# Substitutions in an antibody Fv against HupB

The target is the DNA-binding protein HU-beta (HupB) from Alphaproteobacteria.

Target sequence: MNKAELAKAISDKAGITRAQAGDAIDTFVDSIVAAGKKGDTVQLAGFGTFHAKHREAREVRNPRTGEKMTSKAKTSLAFRPASALKDI

Starting Fv, numbered sequentially along each chain: VH: QVQLVQSGAEVKKPGASVKVSCKAFGYTFDFYDIHWVRQAPGQGLEWVGWIDPYNGETNYAQKFQGRVTMTRDTSISTAYMELSRLRSDDTAVYYCARARLVLKYFNIWGQGTMVTVSS VL: DIQMTQSPSSVSASVGDRVTIACRASESIDSNLNWYQQRPGKAPQLLIYAASDLKSGVPSRFSGSGSGTDFTLTINSLQPEDFATYYCQQSYFDPFTFGGGTKLEIK

Predicted structure:
């Protein structure tokens, strides 16, 4: 299922246009990214929590060669499913 | 309605500075980066830089380093671009644009601000 | 910096023609390629994002293709309102550079 198909499903169920559904999807994903950049979470009861993970820069070794390398500090998005969704 | 409204046309002499404003309507201002793009008469689009209105972080094209400053005032949902030590080849229309956070394309553009630098 | 090379710089075509515009990136940008239309005296408007995805409301005669370094905008059955300049732009890594533009003139 791609974005266009999801927008159609939302449009059909919610009684809004496909354009409005597409804009809602875009706003939803952008809001999750914006919250993560601020260190905030997005919690959807019964579904799960979107949050950011931050990893510090550190010295690591290439597991194949043994060469020393420096990993970059990074921030990434993560999702923690609600416990009710562990067996679907 | 989501829109970006820019300040009016400016005429400047070489060596002066100009400050262009970009006021946001219809969305949460600090959610999205504001990019600045310029276009000299009869020429293409040139990326100048961006500002993150949430924390004030900026990134400028190397060509403009040291001459451009991007700021914002979140209380009035307004971004600014100031270009100093103007020269005649800075004559251009200056656009602000809002970028999506995912895929980072520019889906909303201001109307543009003509800046003319003439002696 | 990622250089964007656009060709041709201009094209003359008739209503109903098929027009193809090329854009090349100096290094891989995956599918992070956007197309904008600019009518005379107006701000640019987004047509296509992610190389091939049409913005809502853009006519289906517009299509985009490509990935990596080589990209194409195609206009099938050219209409009078398609007279404009077209720009590609990479949004993979800053600076978010534009192609030089392609001016489409109606014969």
């Amino acid at each position: 299922m791609n974005k266009a198909e999801l927008a159609k499903a939302i449009s059909d169920k919610a009684g809004i246009t496909r354009a409005q559904a597409g804009d809602a999807i875009d706003t939803f994903v952008d809001s999750i990214v914006a919250a993560g950049k601020k260190g905030d979470t997005v919690q959807l009861a019964g579904f799960g929590t979107f949050h950011a993970k931050h990893r510090e820069a550190r010295e690591v070794r290439n597991p194949r060669t043994g060469e020393k390398m420096t990993s970059k500090a990074k921030t990434s998005l993560a999702f923690r499913p609600a416990s009710a969704l562990k067996d679907i | 309605q989501v829109q970006l409204v820019q300040s009016g046309a400016e005429v400047k002499k070489p060596g002066a500075s100009v400050k262009v404003s970009c006021k946001a309507f219809g969305y949460t201002f600090d959610f999205y980066d504001i990019h600045w793009v310029r276009q000299a008469p009869g020429q293409g689009l040139e990326w100048v830089g961006w500002i993150d209105p949430y924390n004030g972080e900026t990134n400028y094209a190397q060509k403009f380093q040291g001459r451009v400053t991007m700021t914002r005032d979140t209380s009035i949902s307004t971004a600014y671009m100031e270009l100093s030590r103007l020269r005649s080849d800075d004559t251009a229309v200056y656009y602000c644009a809002r970028a999506r956070l995912v895929l980072k394309y520019f889906n909303i553009w201001g109307q543009g601000t003509m800046v003319t630098v003439s002696s | 910096d990622i250089q964007m090379t656009q060709s041709p710089s201009s094209v003359s075509a008739s209503v109903g023609d098929r027009v193809t515009i090329a854009c090349r990136a100096s290094e891989s940008i995956d599918s992070n390629l956007n197309w904008y239309q600019q009518r005379p005296g107006k701000a640019p408007q987004l047509l296509i994002y992610a190389a091939s995805d049409l913005k809502s409301g853009v006519p289906s005669r517009f299509s985009g293709s490509g990935s990596g370094t080589d990209f194409t905008l195609t206009i099938n059955s050219l209409q009078p309102e398609d007279f404009a300049t077209y720009y590609c732009q990479q949004s993979y890594f800053d600076p978010f550079t534009f192609g030089g533009g392609t001016k489409l003139e109606i014969k």

All structures and binding outcomes here are computational predictions, and none has been measured.

## Heavy-chain Y105E

Q: The starting Fv is the first template, meaning the best design so far. How does heavy-chain Y105E, in CDR-H3, compare?

A: It ranks lower and is dropped. Y105 only grazes target D26, and the mutant cannot be placed reliably. Glutamate may be repelled by that aspartate, or the aromatic ring may help support the loop.

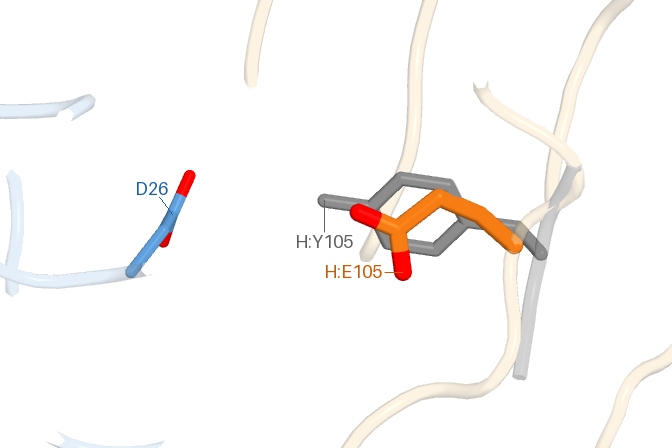
Heavy-chain Y105E near target D26, with the old side chain gray, the new one orange and the target residue blue. Throughout, dashed lines are the polar contacts of just the one model drawn; some don't hold up in repeat predictions, and the text doesn't count them.

## Heavy-chain Y32R and D52L

Q: What do heavy-chain Y32R in CDR-H1 and D52L in CDR-H2 do together?

A: Predicted binding is reduced, so the template stays. Y32 rests against target D30, and D52 forms a salt bridge with target K37 that leucine cannot make. The mutant's pose is uncertain, and either substitution could be responsible.

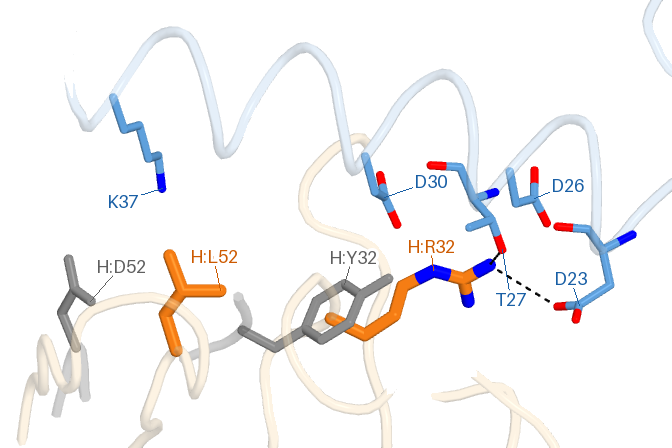
Heavy-chain Y32R and D52L with target D23, D26, T27, D30 and K37.

## Heavy-chain D52Y and Y54Q

Q: How does the CDR-H2 pair, heavy-chain D52Y and Y54Q, fare?

A: It ranks about level and is not adopted. Y52 replaces the salt bridge to target K37 with packing, while Q54 lies against target K38 as Y54 does. Heavy-chain K104 comes near the like-charged K37, and heavy-chain F31 leaves target S31. Gains and losses may cancel.

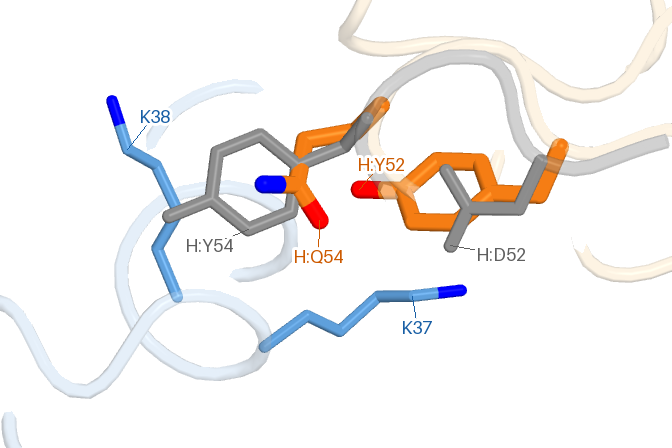
Heavy-chain D52Y and Y54Q with target K37 and K38.

## Heavy-chain F31L and Y54F

Q: What follows from heavy-chain F31L in CDR-H1 with Y54F in CDR-H2?

A: The calculation disfavors the mutant, and it is discarded. In the template, F31 touches target S31 and A34, and Y54 touches target K38. One substitution removes a ring and the other a hydroxyl, but no dependable structure shows which matters.

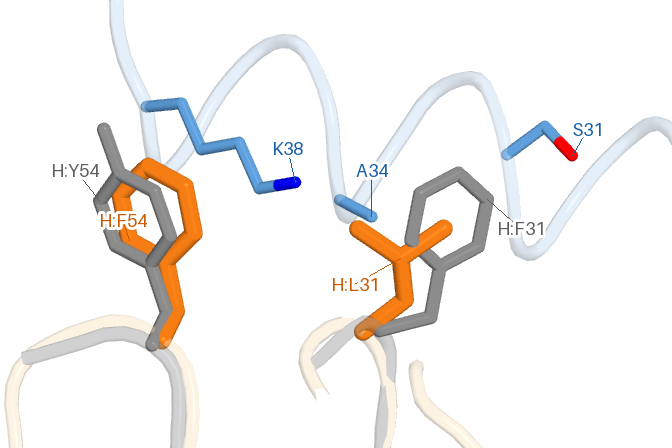
Heavy-chain F31L and Y54F overlaid on the template's pose, with target S31, A34 and K38.

## Heavy-chain F31D and L103Y

Q: Where does heavy-chain F31D, joined by L103Y in CDR-H3, rank?

A: It ranks higher and becomes the template. D31 keeps the contact with target A34, gives up target S31 and forms a salt bridge with target K38. Neither L103 nor Y103 contacts the target consistently. Elsewhere, light-chain S56 meets target A19, and heavy-chain D52 loses its bridge to target K37. The new charge pair is a plausible cause, though neither substitution is tested alone.

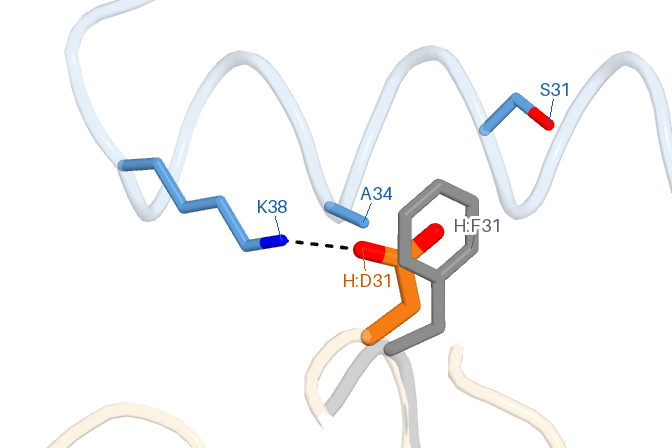
Heavy-chain F31D with target S31, A34 and K38.

## Heavy-chain D31F, R100G and N107G

Q: What happens when heavy-chain D31F accompanies R100G and N107G in CDR-H3?

A: The mutant is a far poorer predicted binder and is set aside. It removes the side chains that pair D31 with target K38 and R100 with target D26 and D30, while N107 has no stable contact to lose. No reliable pose emerges. Lost salt bridges and a loop loosened by glycines could both contribute.

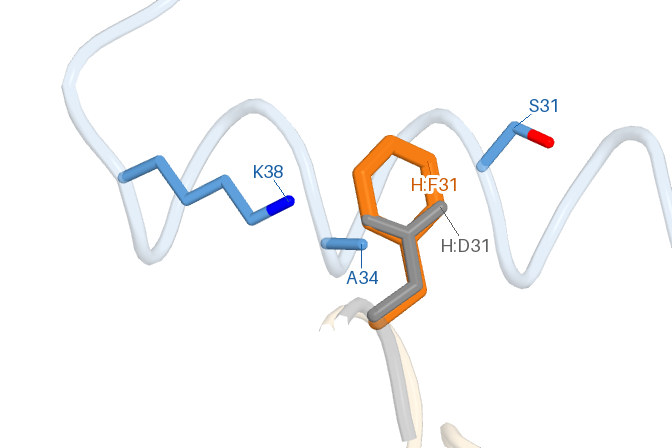
Heavy-chain D31F overlaid on the template's pose, with target S31, A34 and K38.

## Heavy-chain D52Y

Q: What does heavy-chain D52Y do on its own?

A: It is predicted to boost binding and joins the template. By now D52 only brushes target K37, whereas tyrosine packs against it, probably using the lysine's long hydrocarbon stem. Heavy-chain D30 loses a salt bridge to target K38. The earlier level result with D52Y may reflect the accompanying Y54Q, or the salt bridge that D52 still makes in the starting Fv.

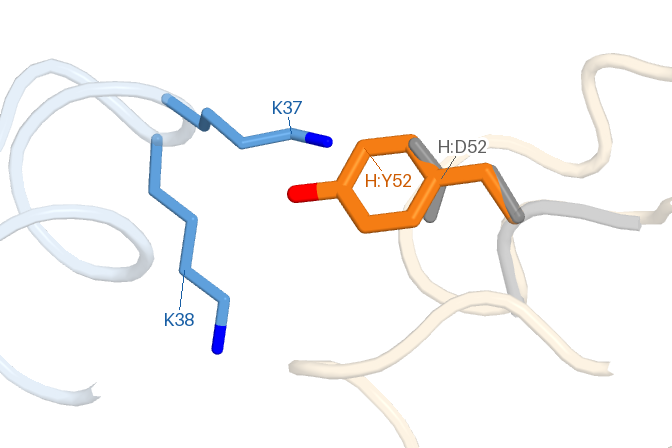
Heavy-chain D52Y with target K37 and K38.

## Heavy-chain D31G and V102L, light-chain Y49F

Q: How do heavy-chain D31G and V102L fare with the light-chain framework substitution Y49F?

A: Predicted binding is sharply reduced, and none is kept. In the template, D31 pairs with target K38, Y49 hydrogen-bonds to target K3, and V102 in CDR-H3 sits against target V29 with a backbone hydrogen bond to target D30. Glycine and phenylalanine lack the polar groups involved, and leucine may crowd V29. Without a trustworthy pose, these remain possibilities.

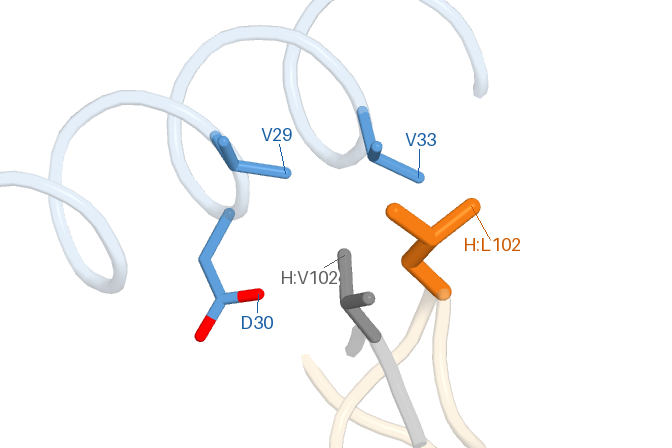
Heavy-chain V102L with target V29, D30 and V33.

## Light-chain Y49T, Y92K and F93E

Q: What is the effect of light-chain Y49T plus Y92K and F93E in CDR-L3?

A: The calculation favors this mutant, making it the template. Y49's hydrogen bond to target K3 disappears, and none of the new side chains holds a target contact, so the benefit seems indirect. Heavy-chain Y103 now settles against target K3 and D26. Heavy-chain R100 escapes the like charge of K3 and exchanges its D26 salt bridge for a hydrogen bond to target T27. The smaller T49 might allow this rearrangement, but its role is not isolated.

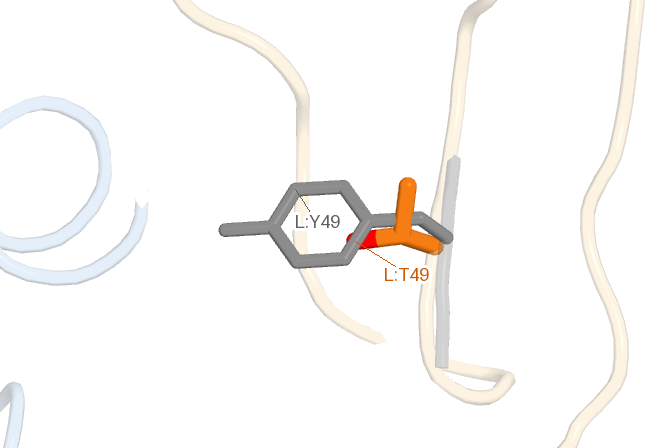
Light-chain Y49T, with the old binder overlaid on the new pose and no target residue near enough to draw.

## Heavy-chain D31K and Y103F

Q: How does a mutant carrying heavy-chain D31K and Y103F compare?

A: It ranks far lower, leaving the template in place. F103 retains tyrosine's contacts with target K3, D26 and V29, but K31 loses target A34 and K38. Heavy-chain Y32 also parts from target D30, and light-chain K55 from target D23, although heavy-chain E57 gains a salt bridge to target K37. Repulsion between K31 and K38 is a reasonable inference, though the missing hydroxyl may also matter.

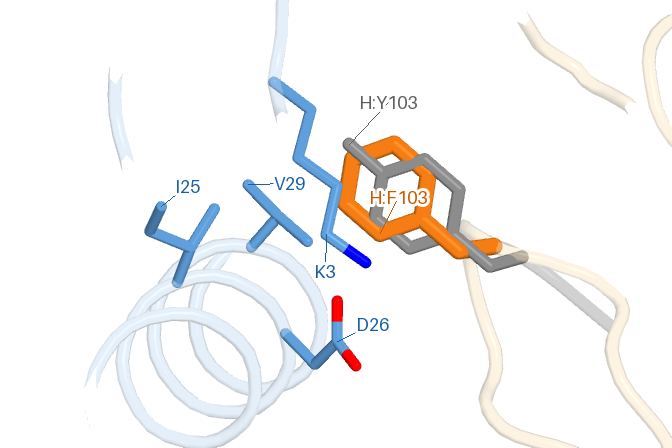
Heavy-chain Y103F with target K3, I25, D26 and V29.

## Light-chain N32S

Q: What comes of light-chain N32S in CDR-L1?

A: Predicted binding is essentially unchanged, and N32 stays. Neither small polar residue engages the target steadily, which probably explains the indifference.

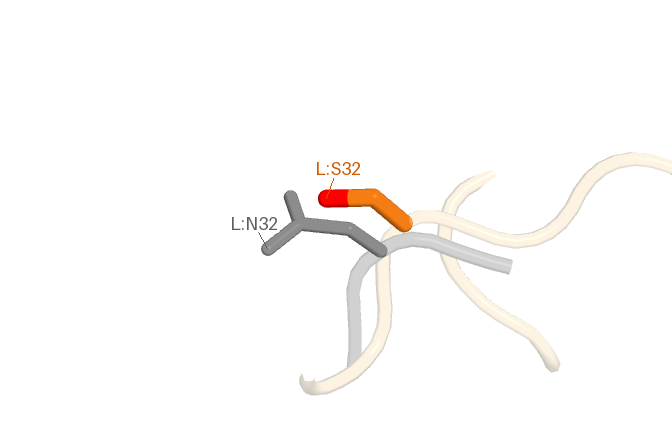
Light-chain N32S, with no target residue near enough to draw.

## Heavy-chain D31V and Y103L

Q: Where do heavy-chain D31V and Y103L leave the design?

A: They are predicted to diminish binding greatly and are dropped. V31 cannot form the salt bridge to target K38 and hardly reaches target A34. L103 loses the ring's contacts with target K3, D26 and V29, and heavy-chain Y105 comes away from D26. Hydrophobicity alone seems insufficient at one or both positions.

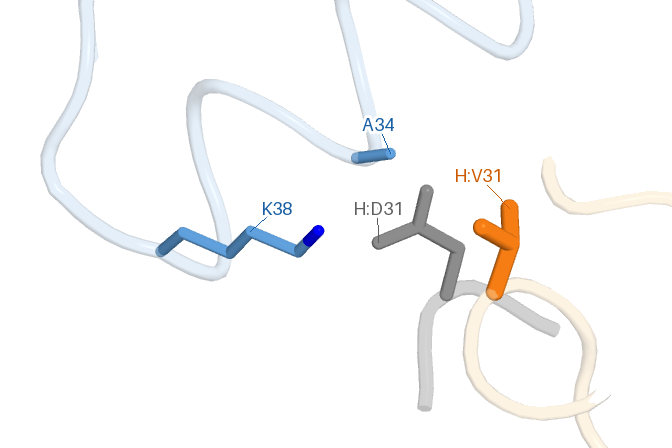
Heavy-chain D31V with target A34 and K38.

## Heavy-chain Y52F and L101D

Q: What results from heavy-chain Y52F with L101D in CDR-H3?

A: The calculation strongly disfavors the pair, so the template stands. Y52 lies against target K37, while L101 covers target D30, V33 and A34 and makes a backbone hydrogen bond to D30. Aspartate would put a negative charge on a partly nonpolar patch beside another acid. That looks costly, but the mutant's pose is unresolved and Y52F may contribute.

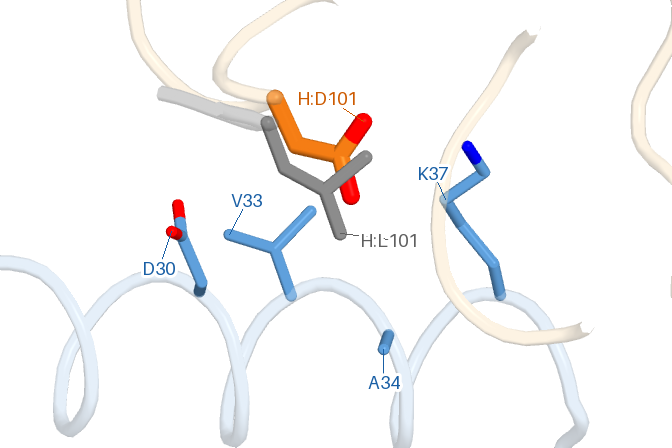
Heavy-chain L101D with target D30, V33, A34 and K37.

## Heavy-chain D30Y, light-chain S56W

Q: How does heavy-chain D30Y in CDR-H1 fare with light-chain S56W in CDR-L2?

A: The mutant is a poorer predicted binder and is not retained. Heavy-chain position 30 only skims target K38 either way. S56 lightly touches target A19, Q20 and D23, whereas W56 packs against A19. Target D23 switches its salt bridge from light-chain K55 to heavy-chain R100. Added bulk may disturb this polar edge, but the contacts give no clear cause.

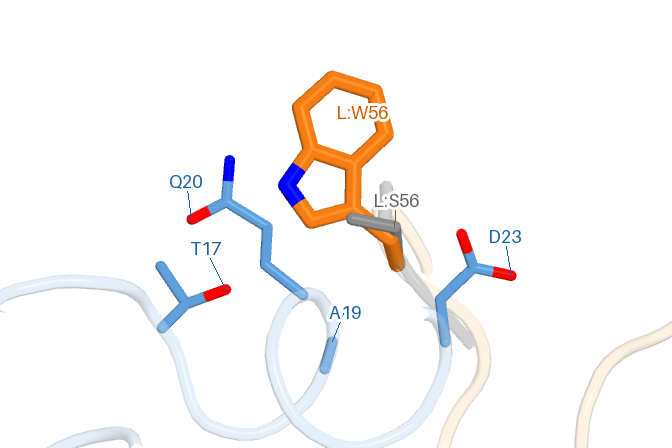
Light-chain S56W with target T17, A19, Q20 and D23.

## Light-chain S91T

Q: What does light-chain S91T, in CDR-L3, do to the ranking?

A: The ranking hardly moves, and the template keeps S91. Threonine adds a methyl group at a position with no lasting target contact. Light-chain S56 gains a hydrogen bond to target D23, without evident benefit.

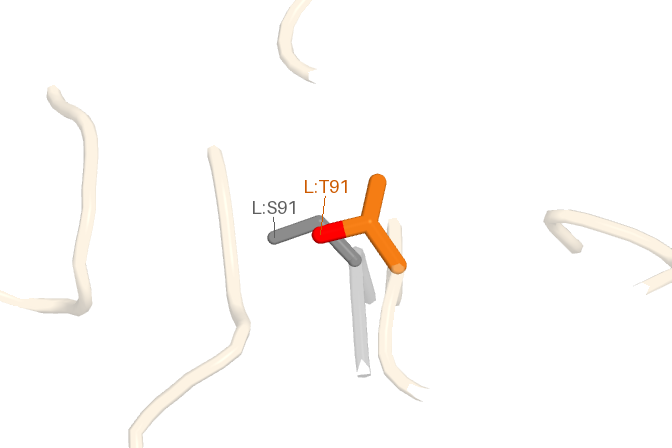
Light-chain S91T, with no target residue within drawing range.

## Heavy-chain N55S

Q: How does heavy-chain N55S, in CDR-H2, compare?

A: It is about as good a predicted binder as the template and is not carried forward. Neither side chain has a consistent target partner. Heavy-chain Y103 loses its contact with target V29, suggesting that this contact is dispensable.

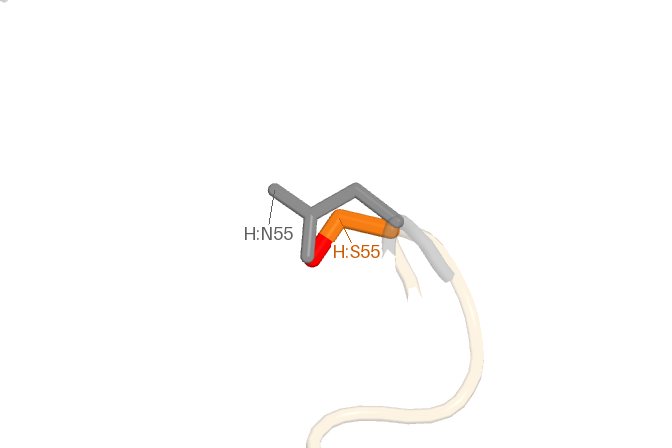
Heavy-chain N55S, with no target residue close enough to show.

## Heavy-chain N107D, light-chain S91T

Q: What happens when heavy-chain N107D in CDR-H3 is combined with light-chain S91T?

A: Predicted binding is improved, and both substitutions enter the template. Since S91T alone is neutral in the same background, the gain points to N107D, by itself or together with T91. The contacts do not explain it: neither position steadily touches the target before or after, and heavy-chain Y103 loses target V29.

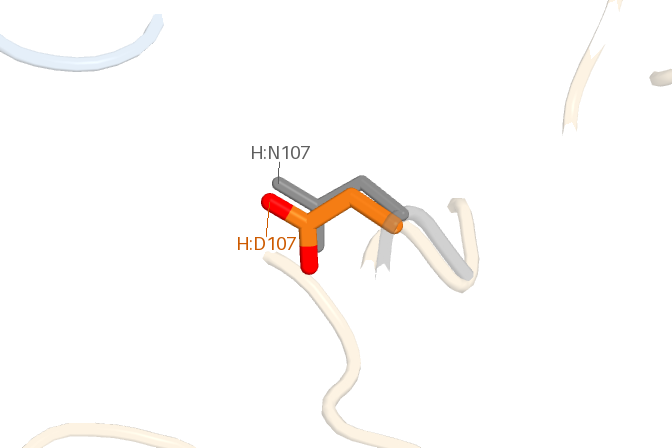
Heavy-chain N107D, with no target residue near enough to draw.

## The final design

This last template is the best overall and ranks far higher than the starting Fv, with moderate confidence in its predicted interface. It carries heavy-chain F31D, D52Y, L103Y and N107D, and light-chain Y49T, S91T, Y92K and F93E.

Final sequence: VH: QVQLVQSGAEVKKPGASVKVSCKAFGYTFDDYDIHWVRQAPGQGLEWVGWIYPYNGETNYAQKFQGRVTMTRDTSISTAYMELSRLRSDDTAVYYCARARLVYKYFDIWGQGTMVTVSS VL: DIQMTQSPSSVSASVGDRVTIACRASESIDSNLNWYQQRPGKAPQLLITAASDLKSGVPSRFSGSGSGTDFTLTINSLQPEDFATYYCQQTKEDPFTFGGGTKLEIK

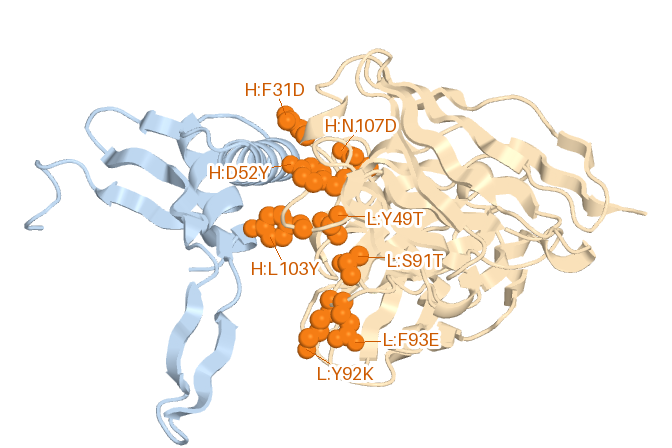
The whole final complex, with the target pale blue, the binder pale orange and side chains that differ from the start as orange spheres.

## What HupB wants from a binder

The predictions favor a nonpolar center flanked by complementary charges on this helical surface. Heavy-chain L101 and V102 cover target V29, V33 and A34 and make backbone hydrogen bonds to target D30. Positive side chains meet the target's acids: heavy-chain R100 pairs with D30, and light-chain K55 with D23 and D26. Near target K38, the favored designs carry aspartate at heavy-chain 31, supported by heavy-chain D30.

Aromatic rings supply the surrounding packing, with heavy-chain Y32 on target D30, Y52 on K37, Y54 on K38, Y103 on K3 and D26, and Y105 on D26. The small, polar light-chain S56 hydrogen-bonds to target D23, and heavy-chain D107 appears helpful without direct contact.

The calculations disfavor mutants that put acids at heavy-chain 101 or 105, remove the charge of heavy-chain D31 or R100, or add bulk at heavy-chain 30 and light-chain 56. Most of these lessons come from combined substitutions, so the overall pattern is firmer than the verdict on any one residue.